User: The target is coenzyme PQQ synthesis protein D (PqqD) from Sphingomonadaceae, and the binder is an antibody Fv.

Target sequence: MIVRKQGDWLTASVGDEVLMMSADHGTYVGLNAVGARIWTLLDEIDDREDLCARLCEEFTVTPEVCAREVTMFLDALAAQGAIISEPSGGRSP

Starting design: VH: QVQLQESGPGLVKPSETLSLTCTVSGFIDDYADYHWVRQAPGKGLEWLGVIYASGIIAYNTPFTSRLTISVDTSKNQFSLKLSSVTAADTAVYYCARSYDDAIDHWGQGTLVTVSS VL: EIVLTQSPDFQSVTPKEKVTITCRASQSVSDKLHWYQQKPDQSPKLLIKHASTLVSGIPSRFSGSGSGTDFTLTINSLEAEDAATYYCQQSKLSPLTFGQGTKLEIK

Backbone model:
């Protein structure tokens, strides 16, 4: 599964958290420390399984927990219009 | 079975901050999302924002500059602060829980009146 | 934002009759459409989730159908206790939005 950032988002760091604002819609989203790290990693990693592997290394969690947490996070971002997902080697609809 | 209860002042002066707390019986569910929704007298339902299970917090566009939603898992509470209120913010405020995208539990609601 | 338009806004209905309420979305919400009942001075109550799944404890006279942009809530034999306002709500894309409501009264 390929995951890409979508839209123009203005970000500001507050400690280890991130505030995001959509330049296109004025939408406002807050990310906690783990969410902020995932957002940063999406600049380097576009494969969901690779993202999970990297986060398991960084946060010392089981693969099952990591996969679940990443899925919930990406689903919430998609609901905000901040990411788009597509099958590996597939085409967007 | 989960129950949600709103608490906070029922009267707020214009230009001040409306502050509400929702207490969740039992615990904050790691797989549930928690919402604030309001309803002006005689009007429909208006979604204000959500704390997703993932920890993401999102706000409805008209409220972006005025609304803060937060959670305190140690107290099983989540809160709403709405700054610079006017009479247009008079409403019944509900906290609510969604599971698998559907809002399956609603608090009793609390009327907040914005008046001098 | 996804606008949900319900029809009708208001209906006065006879007990035991079938009632149909529609909800139209301004763009596809797939099956992420839910129905709520709100009686006077009460909190909303979830009736139908994901377009057609009846929630446990809700009477079987309620049913939902549709997908994409066009959805229907049906009450197959109206009871006096069903007098309420009904809302559809989409969870496909933030901001989450509700329909304007349909008020049912008993004749």
């Amino acid at each position: 599964m390929i995951v890409r950032k979508q839209g123009d988002w203005l970000t500001a760091s507050v400690g280890d958290e991130v505030l995001m604002m959509s330049a296109d819609h004025g939408t406002y989203v807050g990310l906690n420390a783990v969410g902020a790290r995932i957002w940063t990693l999406l600049d380097e990693i576009d494969d969901r399984e690779d993202l999970c592997a990297r986060l398991c290394e960084e946060f010392t969690v089981t693969p099952e927990v990591c996969a679940r947490e990443v899925t919930m996070f990406l689903d919430a971002l998609a609901a905000q219009g901040a990411i788009i997902s597509e099958p590996s080697g597939g085409r967007s609809p | 079975q989960v129950q949600l209860q709103e608490s906070g002042p029922g009267l707020v002066k214009p230009s001040e901050t409306l502050s509400l707390t929702c207490t969740v019986s039992g615990f904050i569910d790691d797989y549930a999302d928690y919402h604030w929704v309001r309803q002006a007298p005689g009007k429909g339902l208006e979604w204000l924002g959500v704390i997703y299970a993932s920890g993401i917090i999102a706000y409805n566009t008209p409220f972006t500059s005025r609304l803060t939603i937060s959670v305190d898992t140690s107290k099983n509470q989540f809160s709403l602060k709405l700054s610079s209120v006017t009479a247009a913010d008079t409403a019944v405020y509900y906290c609510a829980r969604s599971y698998d995208d559907a809002i399956d539990h609603w608090g009793q609601g609390t009327l907040v009146t914005v008046s001098s | 934002e996804i606008v949900l338009t319900q029809s009708p806004d208001f209906q006065s209905v006879t007990p035991k009759e079938k009632v149909t309420i529609t909800c139209r979305a301004s763009q596809s919400v797939s099956d992420k459409l839910h129905w709520y009942q709100q009686k006077p001075d009460q909190s909303p109550k979830l009736l139908i989730k994901h377009a057609s799944t009846l929630v446990s404890g809700i009477p079987s006279r309620f049913s939902g159908s549709g997908s994409g942009t066009d959805f229907t809530l049906t009450i197959n034999s109206l009871e006096a206790e069903d007098a309420a306002t009904y809302y559809c709500q989409q969870s496909k894309l933030s901001p989450l939005t509700f329909g304007q409501g349909t008020k049912l009264e008993i004749k």

Where do they meet?

Reply: The site combines a target strand around Tyr28 to Leu31 with a helical face running from Arg68 to Gln80. VH CDR-H2 contacts both, while VH CDR-H1 and VL CDR-L3 reach the helical part. Numbering is sequential along each chain. All structures and binding outcomes here are computed predictions, not measurements.

User: VH Ile56, in CDR-H2, rests against target Leu31, Phe73, Ala76 and Leu77. Any binding benefit from I56Y?

Reply: None. It's a predicted liability. The mutant has no reliable pose, but a large ring with a polar hydroxyl may fit poorly among these nonpolar side chains.

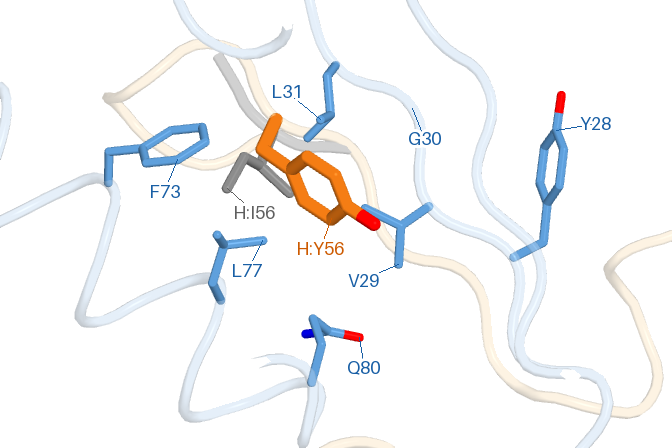
VH I56Y laid onto the earlier pose, with the old side chain gray, the new one orange, and target residues including Leu31, Phe73 and Leu77 blue. Throughout, dashed lines are the polar contacts of just the one model drawn; the description keeps to bonds found in a majority of the models.

User: At the same position, my claim is that VH I56L and the working design bind about equally in the model. True or false?

Reply: False; the mutant is predicted to bind far better and becomes the working design. Leucine keeps isoleucine's contacts and adds target Val29 and Gln80. Moving the branch one carbon outward probably fits the same hydrophobic volume more snugly.

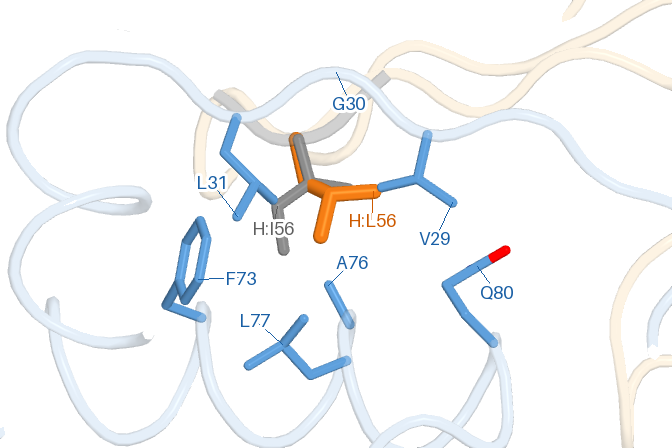
VH I56L among target Val29, Leu31, Phe73, Ala76, Leu77 and Gln80.

User: Explain whether VH L56M, replacing the leucine in that hydrophobic patch, gains or loses affinity.

Reply: It loses a great deal of predicted affinity, and its placement is uncertain. Flexible, unbranched methionine may fill the patch less neatly.

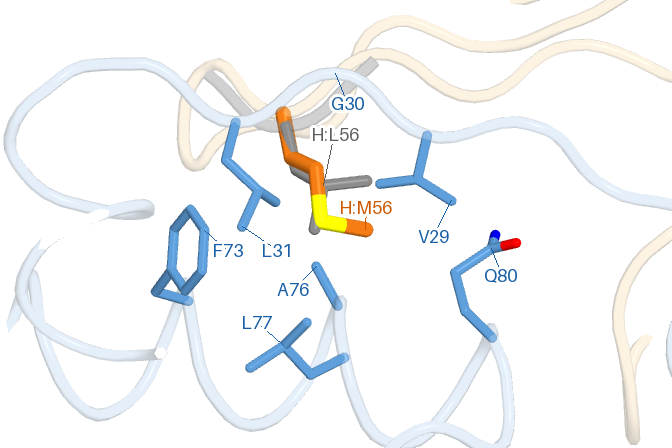
VH L56M near target Leu31, Phe73 and Leu77.

User: VH Ala53, in CDR-H2, only grazes target Met72. Does A53V help binding?

Reply: No, it's a large predicted liability. No dependable pose emerges, so crowding by the branched valine is only a guess.

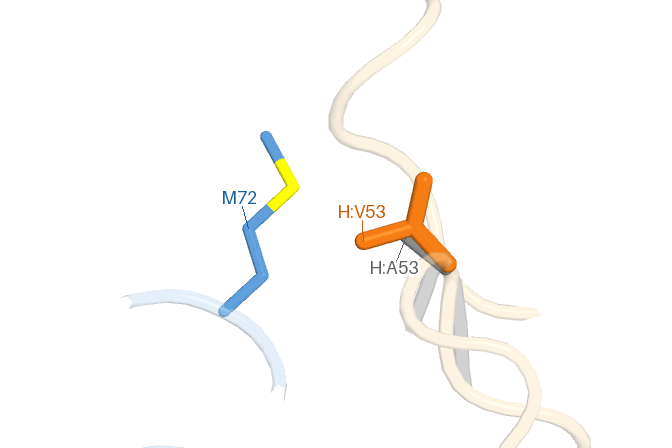
VH A53V beside target Met72.

User: VL Leu93, in CDR-L3, brushes target Ala78 through Gly81. Claim: L93H leaves predicted binding about the same. True or false?

Reply: False; modelled binding is far worse. The mutant cannot be placed with confidence, and leucine's faint contacts don't explain so large a loss.

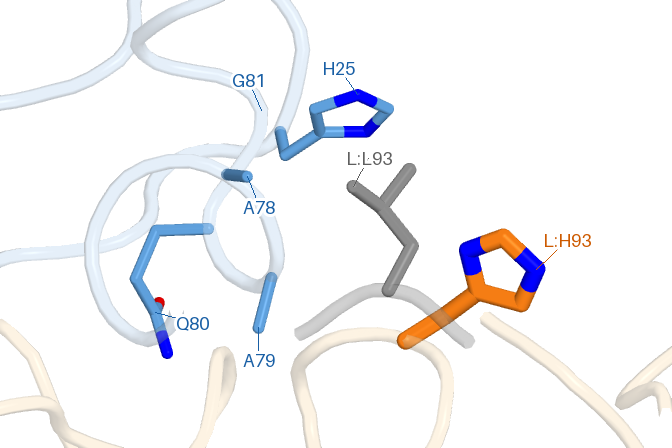
VL L93H near target His25 and Ala78 through Gly81.

User: VH Leu56 nestles against target Leu31, Phe73 and their neighbors. Does L56W gain or lose affinity?

Reply: It loses heavily in the prediction. There is no trustworthy pose, but tryptophan's double ring is probably too bulky, consistent with the tyrosine result.

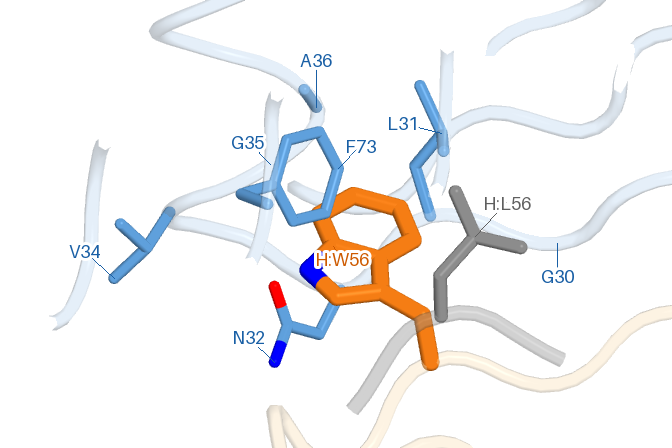
VH L56W laid onto the earlier pose, near target Leu31, Asn32 and Phe73.

User: VH Ile57, in CDR-H2, shares a backbone hydrogen bond with target Gly30. Any benefit from I57K?

Reply: Yes, a predicted benefit, and the substitution is carried forward. Lysine keeps the backbone bond and adds a salt bridge to target Glu17. That pairing of opposite charges likely explains the gain.

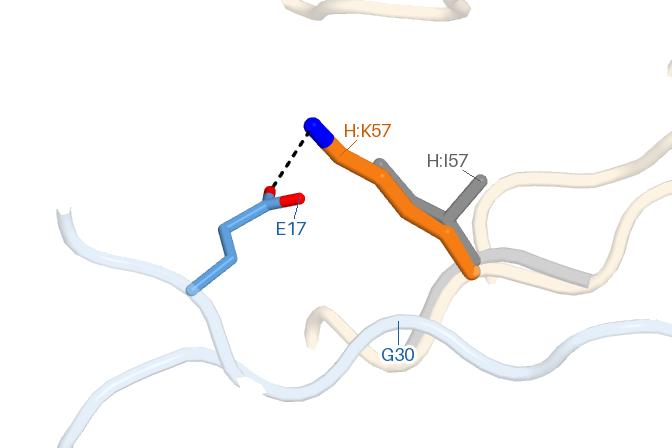
VH I57K with target Glu17 and Gly30.

User: With VH Lys57 present, VH Leu56 still occupies its hydrophobic patch. Claim: L56M now roughly matches the working design in predicted binding. True or false?

Reply: False; it is predicted to bind far worse. Methionine touches the same target residues as leucine, so the contacts don't explain the loss. Poorer shape matching or the cost of ordering a flexible chain might.

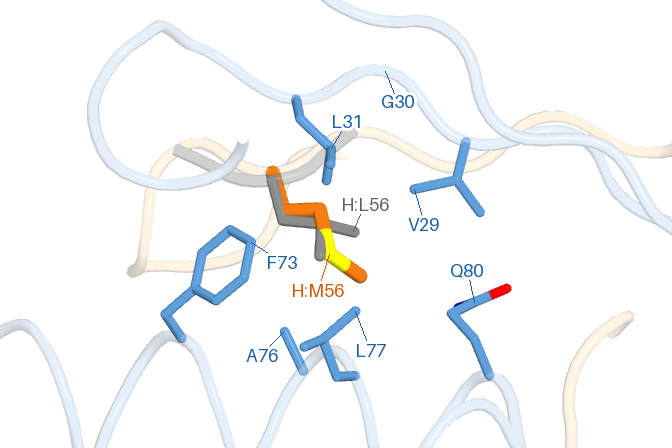
VH L56M among target Val29, Leu31, Phe73 and Leu77.

User: VL Ser94, in CDR-L3, lies against target Thr27, bonds backbone to backbone with Ala79, and hydrogen-bonds to Gln80. Explain whether S94T gains or loses affinity.

Reply: Predicted affinity falls sharply, and the pose is uncertain. Threonine retains a hydroxyl, but its extra methyl may disturb the closely spaced hydrogen bonds.

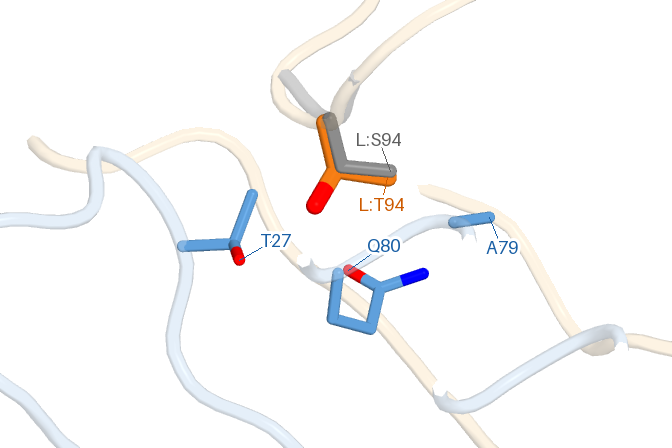
VL S94T laid onto the earlier pose, near target Thr27, Ala79 and Gln80.

User: VH Asp30, in CDR-H1, scarcely reaches target Met72. Any binding benefit from D30L?

Reply: None. It's a major predicted liability, with no reliable pose. Direct contacts offer little explanation; perhaps aspartate supports the loop's shape.

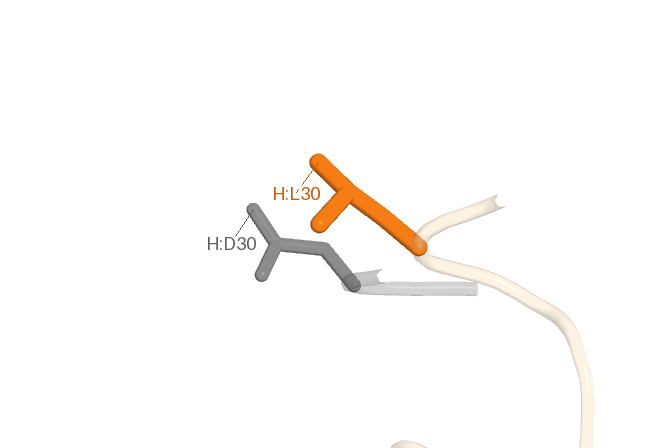
VH D30L, with no target residue close enough to draw.

User: VH Tyr59, in CDR-H2, pairs its backbone with that of target Tyr28. Claim: the Y59M mutant and the working design are expected to bind about equally. True or false?

Reply: False; the mutant is predicted to bind far better and becomes the working design. Methionine keeps the backbone bond and presses against target Tyr28. In the VH framework, Thr61 gains a hydrogen bond to the backbone of target His25, while the backbones of VH Phe63 and Leu67 bond to target Tyr28. The slimmer side chain may let this region settle closer.

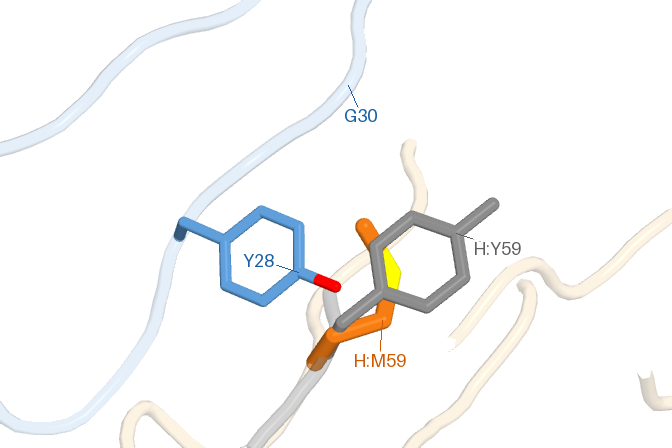
VH Y59M with target Tyr28 and Gly30.

User: VH Tyr31, in CDR-H1, leans on target Arg68 and hydrogen-bonds to it. Does Y31M gain or lose affinity?

Reply: Neither; predicted affinity is about the same, and tyrosine stays. Methionine loses the bond and only skims target Arg68 and Met72, suggesting that this bond contributes little overall.

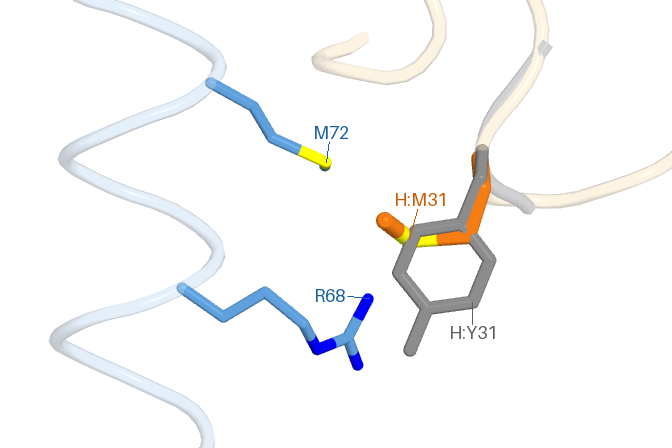
VH Y31M with target Arg68 and Met72.

User: VH Ala58, in CDR-H2, lightly contacts target Thr27, Tyr28 and Gln80. Any benefit from A58V?

Reply: None; predicted binding is much worse. Valine sits more firmly against target Thr27 and Gln80, but hydrogen bonds disappear between VH Thr61 and target His25, and between VL Ser94 and target Ala79. The added bulk may wedge the surfaces apart.

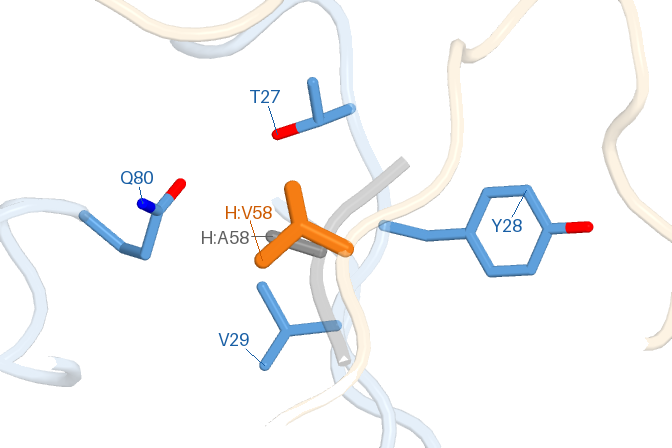
VH A58V near target Thr27, Tyr28 and Gln80.

User: In the current working design, VH Lys57 shows just its backbone bond to target Gly30. Claim: K57Y leaves predicted binding about equal. True or false?

Reply: False; computed binding is worse. Tyrosine keeps that bond and rests on Gly30, while VH Leu56 gains contact with target Gln80, and VL Ser94 with target Thr27. However, the VH framework bonds to target His25 and Tyr28 vanish, which probably outweighs the added packing.

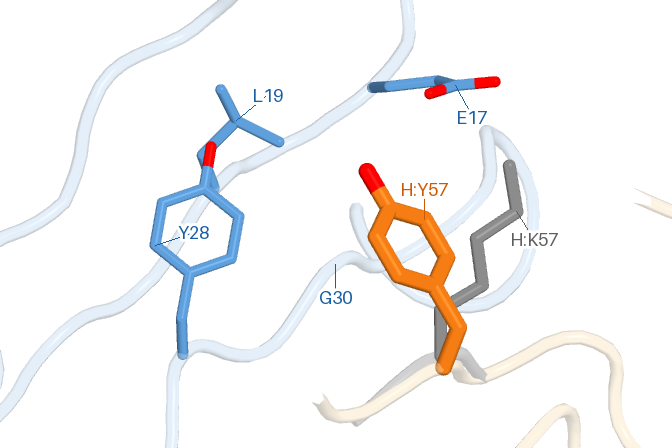
VH K57Y with target Glu17, Leu19, Tyr28 and Gly30.

User: VH Ala53 still makes only glancing contact with target Met72. Explain whether A53M gains or loses affinity.

Reply: It loses much predicted affinity. Methionine presses on target Met72, and VH Ala58 now lies against target Gln80, but VH Tyr31 loses its bond to target Arg68. Since valine also fares poorly here, extra bulk probably shifts the loop unfavorably.

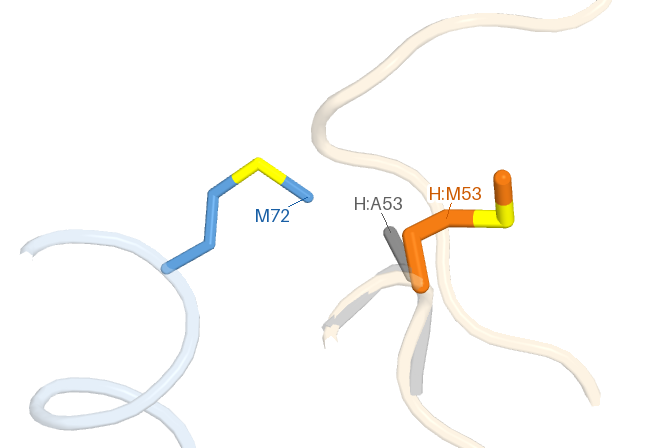
VH A53M beside target Met72.

User: Back at VH Lys57, with its backbone bond to target Gly30, is there any benefit from K57Q?

Reply: None. It's a predicted liability. Glutamine preserves that bond, with the same gains and losses elsewhere as tyrosine. Both replacements are neutral, so positive charge near target Glu17 may still help, although the working design no longer shows the salt bridge.

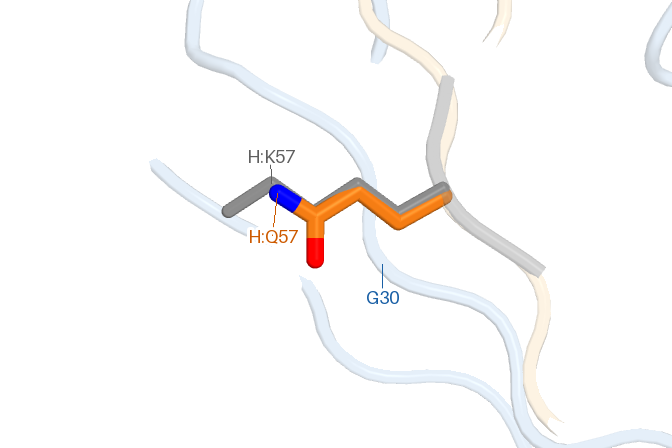
VH K57Q beside target Gly30.

User: Which design comes out best overall?

Reply: The one carrying VH I56L, I57K and Y59M, all in CDR-H2. It is predicted to bind far better than the starting design, and its interface is modelled with confidence.

Final design: VH: QVQLQESGPGLVKPSETLSLTCTVSGFIDDYADYHWVRQAPGKGLEWLGVIYASGLKAMNTPFTSRLTISVDTSKNQFSLKLSSVTAADTAVYYCARSYDDAIDHWGQGTLVTVSS VL: EIVLTQSPDFQSVTPKEKVTITCRASQSVSDKLHWYQQKPDQSPKLLIKHASTLVSGIPSRFSGSGSGTDFTLTINSLEAEDAATYYCQQSKLSPLTFGQGTKLEIK

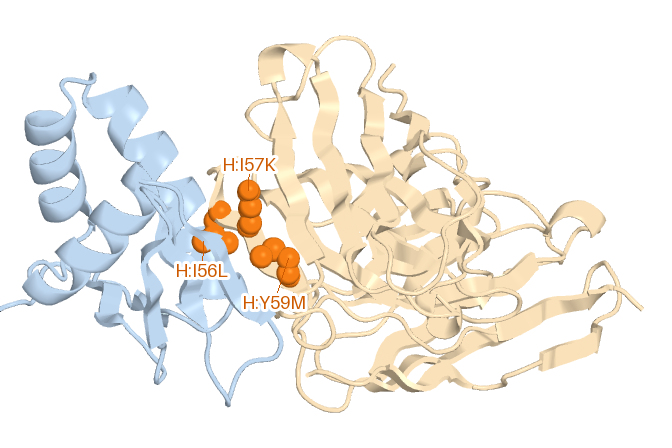
The whole final complex, with the target pale blue, the binder pale orange, and the side chains of VH Leu56, Lys57 and Met59 as orange spheres.

User: What does this target want from a binder?

Reply: The predictions favor a CDR-H2 that pairs its backbone with target Tyr28 and Gly30 while setting VH Leu56 into the hydrophobic patch of target Val29, Leu31, Phe73, Ala76 and Leu77. They prefer a positive lysine at VH 57, near target Glu17, and a slender methionine at VH 59, accompanied by framework hydrogen bonds to target His25 through Tyr28. VH Tyr52 and Ser54 also contact the helix, though neither is varied, and a small serine at VL 94 bonds to target Ala79 and Gln80.

They disfavor aromatic rings or methionine at VH 56, and added bulk at VH Ala53, VH Ala58 or VL Ser94. VH Asp30 and VL Leu93 also appear worth keeping despite their faint contacts, whereas VH Tyr31 tolerates methionine.